Redesigning a nanobody against a Cytophagales enzyme

The target is 4-diphosphocytidyl-2C-methyl-D-erythritol synthase from Cytophagales: MKVCALLLAAGASSRLGRPKQLLEKEGRSLLQLSIETALVAELDPVFVVLGAREAEIRAQIRQQPVQLIYNPDWQEGIGSSIREGIKHIMEAGSYSAVVIMLCDQLLISAAHLQSLVKAYQQQQIPVVATSYQDQAGVPALFDQSFFPHLKQLSGDTGARKLISQHRDKVQLIQYEAAGVDIDTAEDALRAGLT

The starting binder is a nanobody (VHH): QVQLVESGGGLVQAGGSLRLSCAASGFTVSLNRMYWYRQAPGKEREWVAAIDAKYDRTEYADSVKGRFTISRDNAKNTVYLQMNSLKPEDTAVYYCYVIINGRYWGQGTQVTVSA

Predicted structure:
Amino acid sequence: MKVCALLLAAGASSRLGRPKQLLEKEGRSLLQLSIETALVAELDPVFVVLGAREAEIRAQIRQQPVQLIYNPDWQEGIGSSIREGIKHIMEAGSYSAVVIMLCDQLLISAAHLQSLVKAYQQQQIPVVATSYQDQAGVPALFDQSFFPHLKQLSGDTGARKLISQHRDKVQLIQYEAAGVDIDTAEDALRAGLT
Amino acid sequence: QVQLVESGGGLVQAGGSLRLSCAASGFTVSLNRMYWYRQAPGKEREWVAAIDAKYDRTEYADSVKGRFTISRDNAKNTVYLQMNSLKPEDTAVYYCYVIINGRYWGQGTQVTVSA
């Protein structure tokens, strides 16, 4: 059984005014920390989707043990990044499932990611999503049976809509810390990021 | 079954050139990020270069930048490392590496650069 990660890092960070992927905590960028969390969770390989300012971000992670996907349509929205990521994953190998995750959820732990995989293996349910503040979203595990659905995403439509449309096929794991994300300069300051 | 087989190493004088090859089987080179690493005697294995899937974007360790070039031949499912302006400190066993549904190393090929 092979579960990979799709780490979405293609956005422009318009509200922050600078690339959130490169914000640092104690000398490590948010993107570097997110990659490490996925690797410690034994998600392998980690596929990182880049878009806005990809050359600068790519250089920072150049020796990390990841697969890199460039989404030339990143301006379309997060749905295009999921689509391009899933297309690549389907071409690159045979994977049972993918965990879709963002780089701006600083408090996501490797143990939480592992709990998604464990639930998938034990319950044979095709989607395992994170629940917080009465919402369901990412990080979320999708079985390969959902790759056709993910490949059809476009525009600003993310994984959350797909999860809500298939609620009878979704298991939730509650993890309130997933509600903490970095969108503004105030968020970054509060989290100790520079 | 994933396999990586390096070749092209040997003895060369400082300032010389070598081209290493990594023949891959069990997966498609053009759809996976490929790496070269090296290990000098008594030292830990260190990253040298990487080439990305599809778009042929490349990255290099600072110590080899401008002298080494990673490339691939999709028809032969092979990755190359062209090494120019070789220095004695480039002496090492060179390894090809990929991460797919596991982490795979080749057997390595010895490069020795004499003063």

The site centres on a target strand carrying Gln67, Leu68 and Tyr70. Around it lie helices bearing Glu54, Arg58, His88 and Glu91, and loops bearing Lys2, Asp44, Pro45 and Arg62 through Val66. The binder meets this surface with all three CDR loops and part of its framework. Residues are numbered sequentially along each chain, without an antibody numbering scheme.

All structures and outcomes here are computed predictions, untested by experiment. Each variant is made from, and compared with, the best design so far, called the working design.

Variant 1. True or false: Asp52Gly/Ile99Tyr weakens binding to the target. Prediction: true, and by a lot. The binder's Asp52, in CDR2, forms a salt bridge with target Arg58 and rests against Leu68. Its Ile99, in CDR3, lies against target Pro45 and Pro65 and makes a backbone hydrogen bond to Gln67. The variant has no reliable placement on the target. The lost charge or the bulkier ring could be responsible.

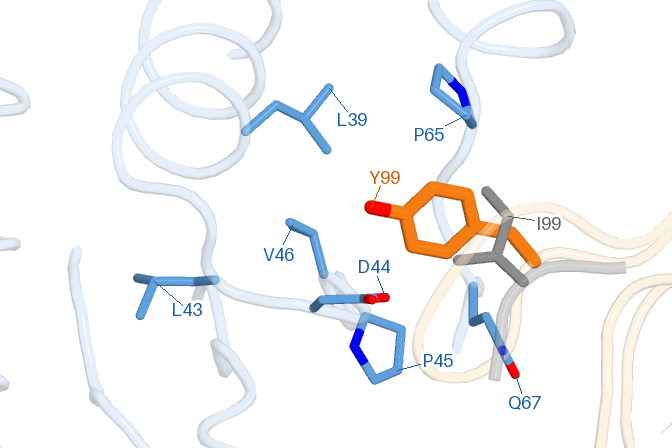
Ile99Tyr near target Pro45, Pro65 and Gln67, with the old side chain in gray, the new one in orange and target residues in blue. Dashes in these pictures mark polar contacts in a single prediction; some don't hold up in repeat predictions, and the text doesn't count them.

Variant 2. Suppose Arg103Tyr is introduced. What happens to binding? Prediction: it probably weakens. The binder's Arg103, in CDR3, pairs with target Asp44. Neutral tyrosine cannot replace that salt bridge and finds no lasting contact, and the binder sits differently. The starting sequence remains the working design.

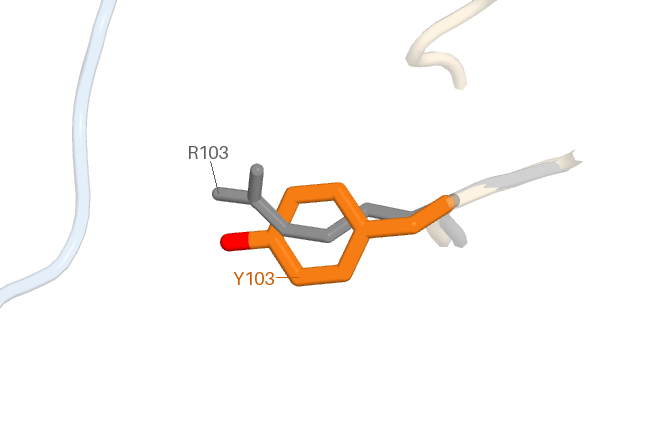
Arg103Tyr, with the earlier binder laid onto the new pose and no target residue near enough to draw.

Variant 3. After Arg33Lys/Arg57Tyr, does the binder hold on more or less avidly? Prediction: far less avidly, it seems. The binder's Arg33, in CDR1, hydrogen-bonds to the backbone of target Arg62, lies against Gln67 and Leu68, and bonds to Gln67 through its own backbone. Its Arg57, in CDR2, forms a salt bridge with target Glu54. No convincing complex emerges. Lysine lacks arginine's broad hydrogen-bonding group and tyrosine lacks its charge, so either may matter.

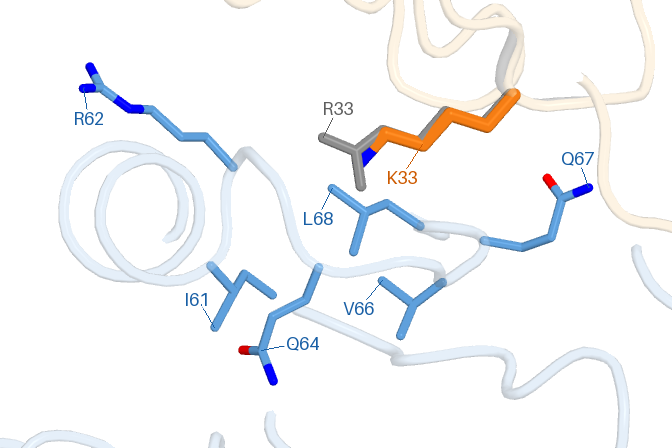
Arg33Lys near target Arg62, Gln67 and Leu68, with the variant laid onto the earlier design's pose.

Variant 4. Is Thr58Trp/Asn101Gln enhancing, neutral or detrimental for affinity? Prediction: enhancing. In the binder's CDR3, Asn101 touches target Lys2, whereas the longer Gln101 hydrogen-bonds to the backbone of Ser94 and lies against Tyr95. In CDR2, Thr58 has a backbone hydrogen bond to target Arg58, but Trp58 has no stable contact. Binder Lys54 and Tyr55 also gain hydrogen bonds to target His88, and Tyr55 reaches Ile69, while binder Asp52 draws away from target Leu68. Neither mutation can be credited alone, and both enter the working design.

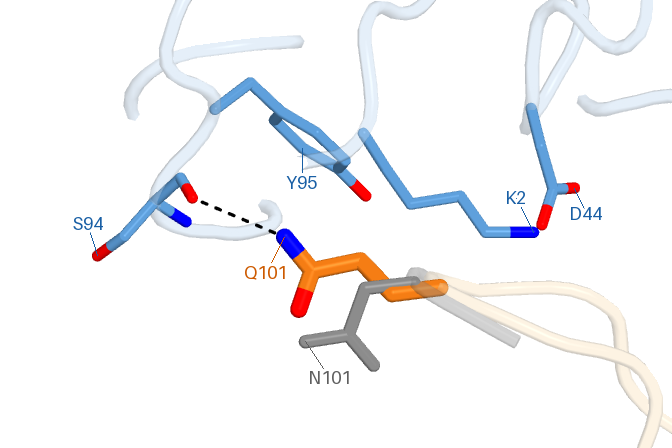
Asn101Gln near target Lys2, Ser94 and Tyr95.

Variant 5. Give a verdict on Ala50Tyr: tighter, looser or the same? Prediction: much looser. The binder's Ala50, in CDR2, only grazes target Arg62. With tyrosine there, the model finds no dependable pose. The likely reason is a lack of room for a large ring.

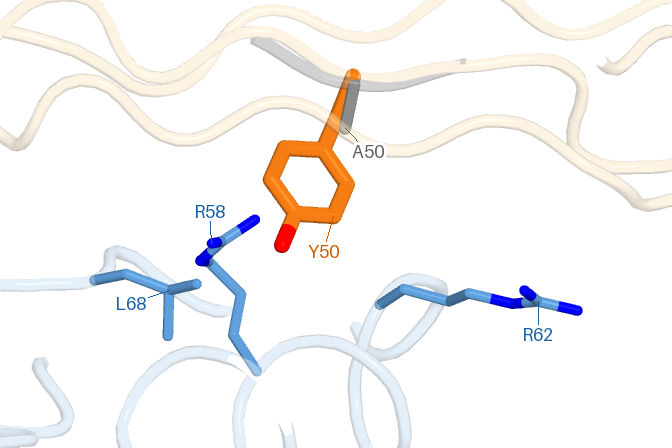
Ala50Tyr near target Arg58, Arg62 and Leu68, with the variant laid onto the earlier design's pose.

Variant 6. True or false: Tyr35Trp/Arg103Ser weakens binding. Prediction: false; binding barely shifts. The binder's Tyr35, in CDR1, hydrogen-bonds to the backbone of target Gln64 and Val66, while tryptophan instead leans on Pro65 and Val66. Binder Arg103 by now only brushes target Leu39 and Asp44, so serine, which makes no lasting contact, may give up little. Binder Asn32 loses its hydrogen bond to target Gln67. Gains and losses may cancel, and the working design is unchanged.

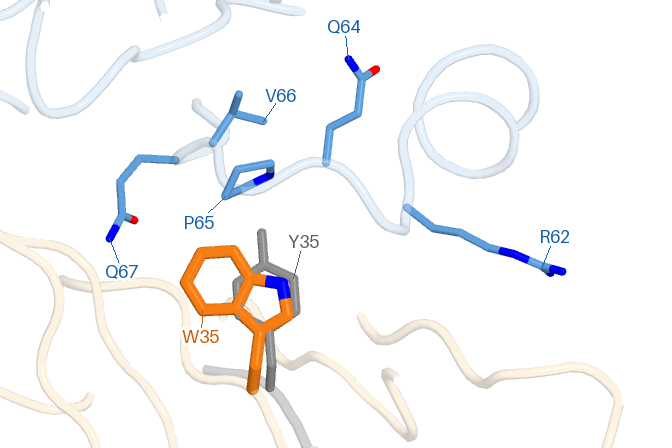
Tyr35Trp near target Gln64, Pro65 and Val66.

Variant 7. Suppose Asn32His/Arg33Met is introduced. How does binding respond? Prediction: it probably weakens sharply. The binder's Asn32, in CDR1, hydrogen-bonds to target Gln67, next to the bond from binder Arg33 to the target's Arg62 backbone. Histidine changes the shape of the first partner, and methionine's side chain cannot donate the second bond. The resulting pose is too uncertain to read.

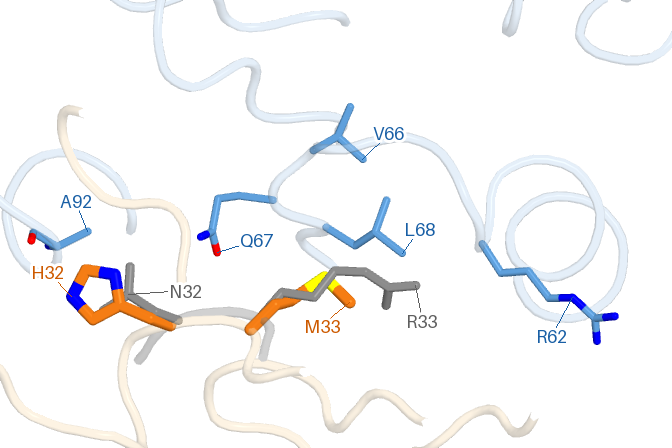
Asn32His/Arg33Met near target Arg62, Gln67 and Leu68.

Variant 8. After Arg33Phe/Ile100Phe, is binding more or less avid? Prediction: much less avid, apparently. The binder's Ile100, in CDR3, only skims target Asp44, Pro45 and Tyr95, while its Arg33 bonds to the target backbone. With two phenylalanines, no credible pose appears. Lost hydrogen bonding at 33 or crowding at either position could explain it.

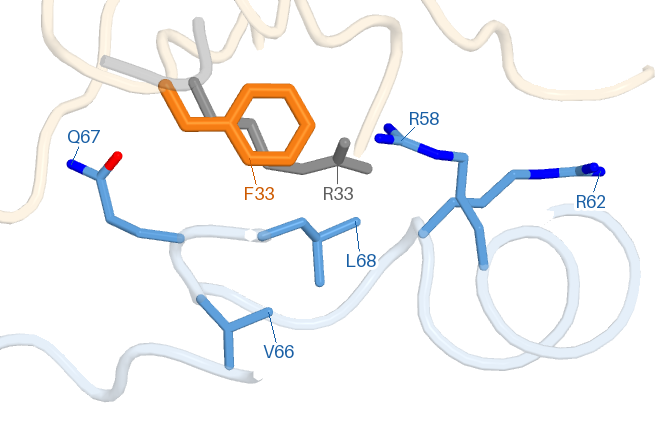
Arg33Phe near target Arg62, Gln67 and Leu68.

Variant 9. Classify Leu31Lys/Asp52Trp: enhancing, neutral or detrimental? Prediction: strongly detrimental. The binder's Leu31, in CDR1, lies against target Glu91 and makes a backbone hydrogen bond to His88. Its Asp52 lightly touches target Arg58 and Leu68. Lysine could in principle pair with target Glu91, but the variant has no trustworthy pose. Tryptophan may be too large for position 52, though the two effects cannot be separated.

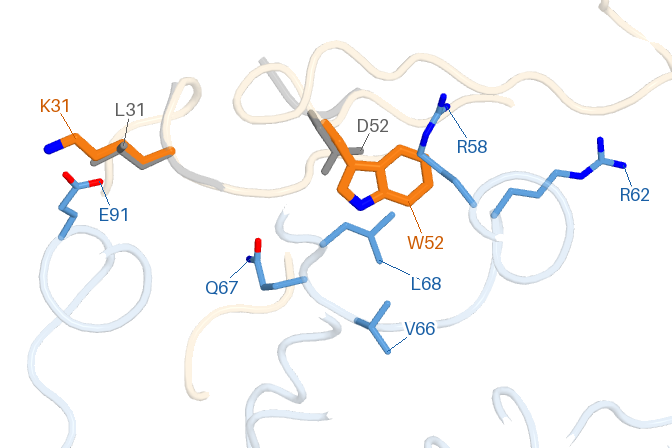
Leu31Lys/Asp52Trp near target Arg58, Leu68 and Glu91, with the variant laid onto the earlier design's pose.

Variant 10. What is the verdict on Tyr35His: tighter, looser or the same? Prediction: tighter. The binder gives up Tyr35's hydrogen bonds to the backbone of target Gln64 and Val66, and histidine only grazes Arg62 and Gln64. Elsewhere, binder Tyr55 comes to rest on target His88, and binder Arg103 on target Pro65. The contacts at 35 do not explain the gain, but perhaps a smaller ring lets the surrounding loops settle. His35 joins the working design.

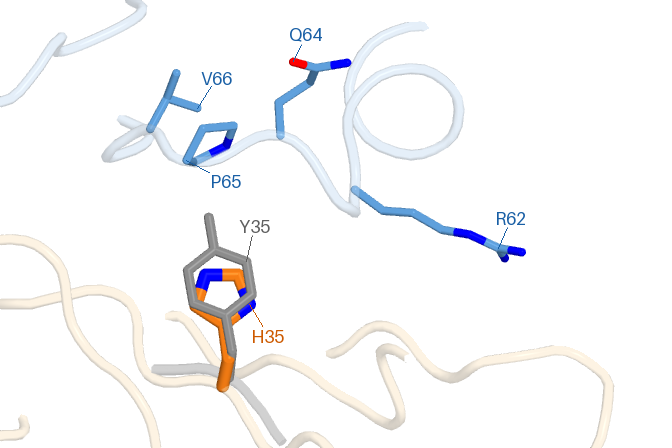
Tyr35His near target Arg62, Gln64 and Val66.

Variant 11. True or false: Leu31Tyr/Arg33Tyr weakens binding. Prediction: true, severely. The binder's Leu31 sits against target Glu91, and its Arg33 still bonds to target Arg62 and Gln67, despite lying near the positive Arg58. Tyrosine would remove that repulsion, yet the variant finds no convincing placement. The two rings may fit poorly where leucine and the flexible arginine sit.

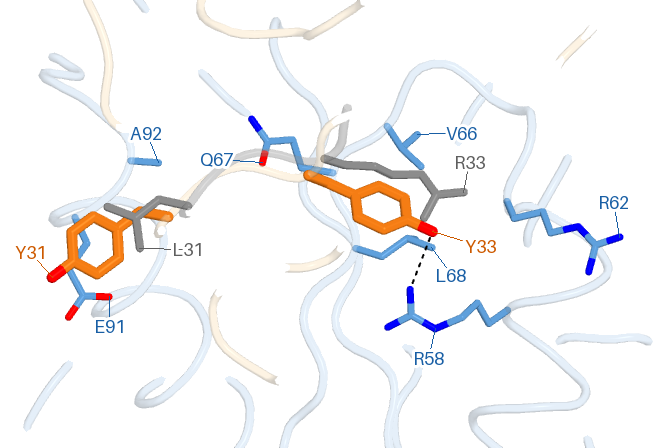
Leu31Tyr/Arg33Tyr near target Arg62, Gln67, Leu68 and Glu91.

Variant 12. Suppose Lys54Asn/Tyr55Ala is introduced. What becomes of binding? Prediction: it probably drops steeply. In the binder's CDR2, Lys54 forms a salt bridge with target Glu91, Tyr55 covers Ile69, Tyr70 and His88, and both hydrogen-bond to His88. The shorter, neutral asparagine hardly reaches His88 or Glu91, and alanine makes no lasting contact. Losing charge and ring together plausibly loosens this whole patch.

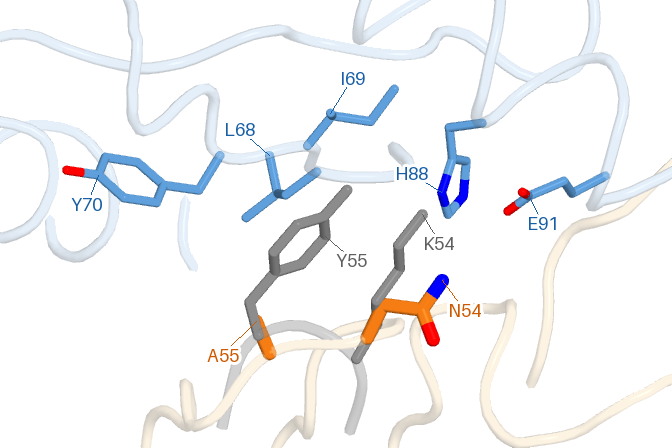
Lys54Asn/Tyr55Ala near target Ile69, Tyr70, His88 and Glu91.

Variant 13. After Gln101Val, does the binder bind more or less avidly? Prediction: far less avidly, it seems. The binder's Gln101 lies against target Lys2 and Tyr95, and so does valine, so the contacts do not account for the drop. A branched, nonpolar side chain may suit this partly polar spot or the CDR3 loop's shape poorly.

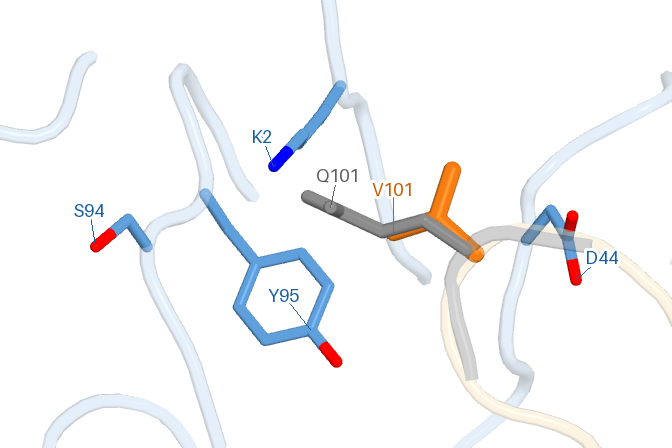
Gln101Val near target Lys2, Ser94 and Tyr95.

Variant 14. Is Leu31Val/Asn32Tyr enhancing, neutral or detrimental? Prediction: very detrimental. The binder's Val31 keeps the backbone bond to target His88 but touches Ala92 in place of Glu91. Binder Tyr32 trades asparagine's hydrogen bond to target Gln67 for packing against Gln67 and Ala92, plus bonds to Tyr95 and the Ala92 backbone. However, binder Lys54 loses its bond to target His88, and binder Arg103 leaves target Pro65. The new contacts appear to come at the expense of the wider fit.

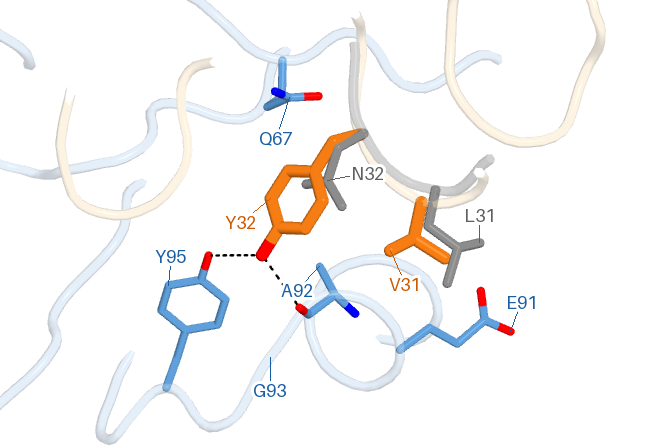
Leu31Val/Asn32Tyr near target Gln67, Glu91, Ala92 and Tyr95.

Variant 15. Give a verdict on Tyr55Phe: tighter, looser or the same? Prediction: much looser. Without its hydroxyl, the binder's ring keeps target Tyr70 but loses Ile69 and His88, including the hydrogen bond. Binder Lys54 loses its bond to His88 too, and new contacts from binder Asp52 and Arg57 to target Leu68 and Tyr70 do not compensate. The hydroxyl seems to hold this part of CDR2 in position.

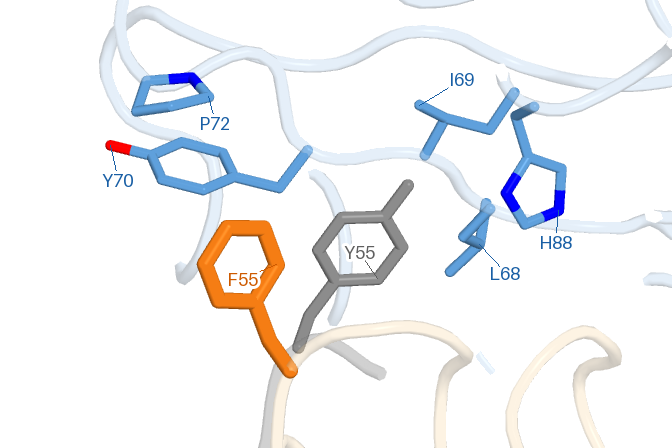
Tyr55Phe near target Ile69, Tyr70 and His88.

Variant 16. True or false: Asp52Tyr weakens binding. Prediction: true, by a wide margin. The binder's Asp52 forms a salt bridge with target Arg58, whereas tyrosine only lies against Arg58 and Leu68. Binder Arg33 gains bonds to the backbone of target Gln64 and Val66, but binder Lys54 loses its bond to target His88 and Tyr55 slips off Ile69. A small acid probably suits a spot surrounded by arginines from both chains, which also fits the results with glycine and tryptophan.

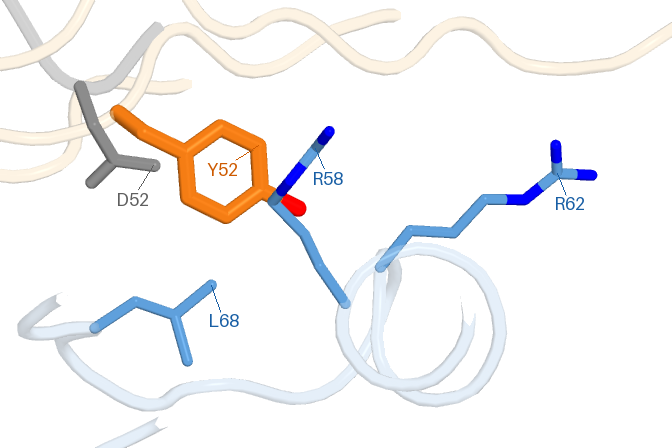
Asp52Tyr near target Arg58, Arg62 and Leu68.

Variant 17. Suppose Tyr55Gly is introduced. What happens to binding? Prediction: it probably weakens greatly. Glycine keeps none of the binder tyrosine's contacts with target Ile69, Tyr70 and His88. Binder Lys54 also loses both its bond to target His88 and its salt bridge with Glu91. As the alanine and phenylalanine variants suggest, Tyr55 seems to support its neighbour as well as grip the target.

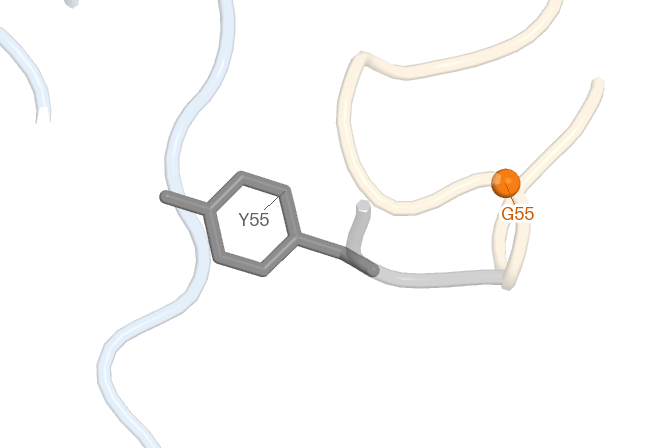
Tyr55Gly, with the earlier binder laid onto the new pose and no target residue near enough to draw.

The best design overall is variant 10, which carries Tyr35His/Thr58Trp/Asn101Gln. It has a confidently modelled interface and is predicted to bind far better than the start.

Its sequence is: QVQLVESGGGLVQAGGSLRLSCAASGFTVSLNRMHWYRQAPGKEREWVAAIDAKYDRWEYADSVKGRFTISRDNAKNTVYLQMNSLKPEDTAVYYCYVIIQGRYWGQGTQVTVSA

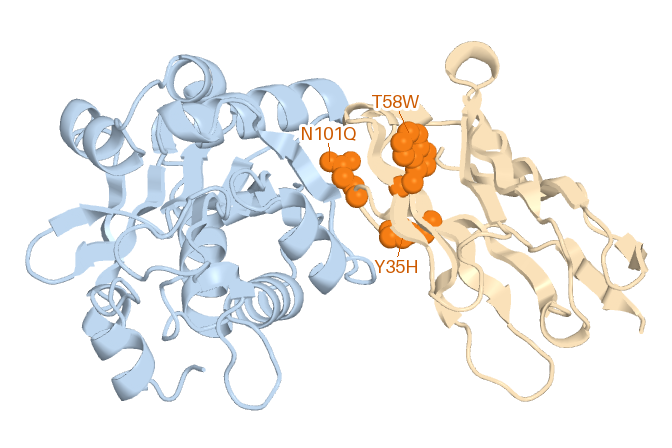
The final complex, with the target in pale blue, the binder in pale orange and the side chains that differ from the start as orange spheres.

What does this target want from a binder? The predictions most clearly favor tyrosine at binder position 55, with its ring on target Ile69 and Tyr70 and its hydroxyl available to His88, and a small acid at 52 facing target Arg58. They also favor keeping binder Lys54 opposite target Glu91 and binder Leu31, Asn32 and Arg33 in CDR1, although these were only changed in pairs. Every variant that replaces Arg33 loses a reliable pose. In the model, binder Ile99 bonds to target Gln67 through its backbone, and binder Arg57, Glu59 and Asp62 pair with target Glu54, Arg58 and Arg62, respectively.

At binder position 35 the predictions prefer histidine to tyrosine, and at 101 glutamine to valine. Trp58 arrives together with Gln101, so its own value is unknown. The predictions argue against large rings at binder positions 50 and 52, against trimming Tyr55 even by its hydroxyl, and against gaining local contacts at the cost of the hold on target His88.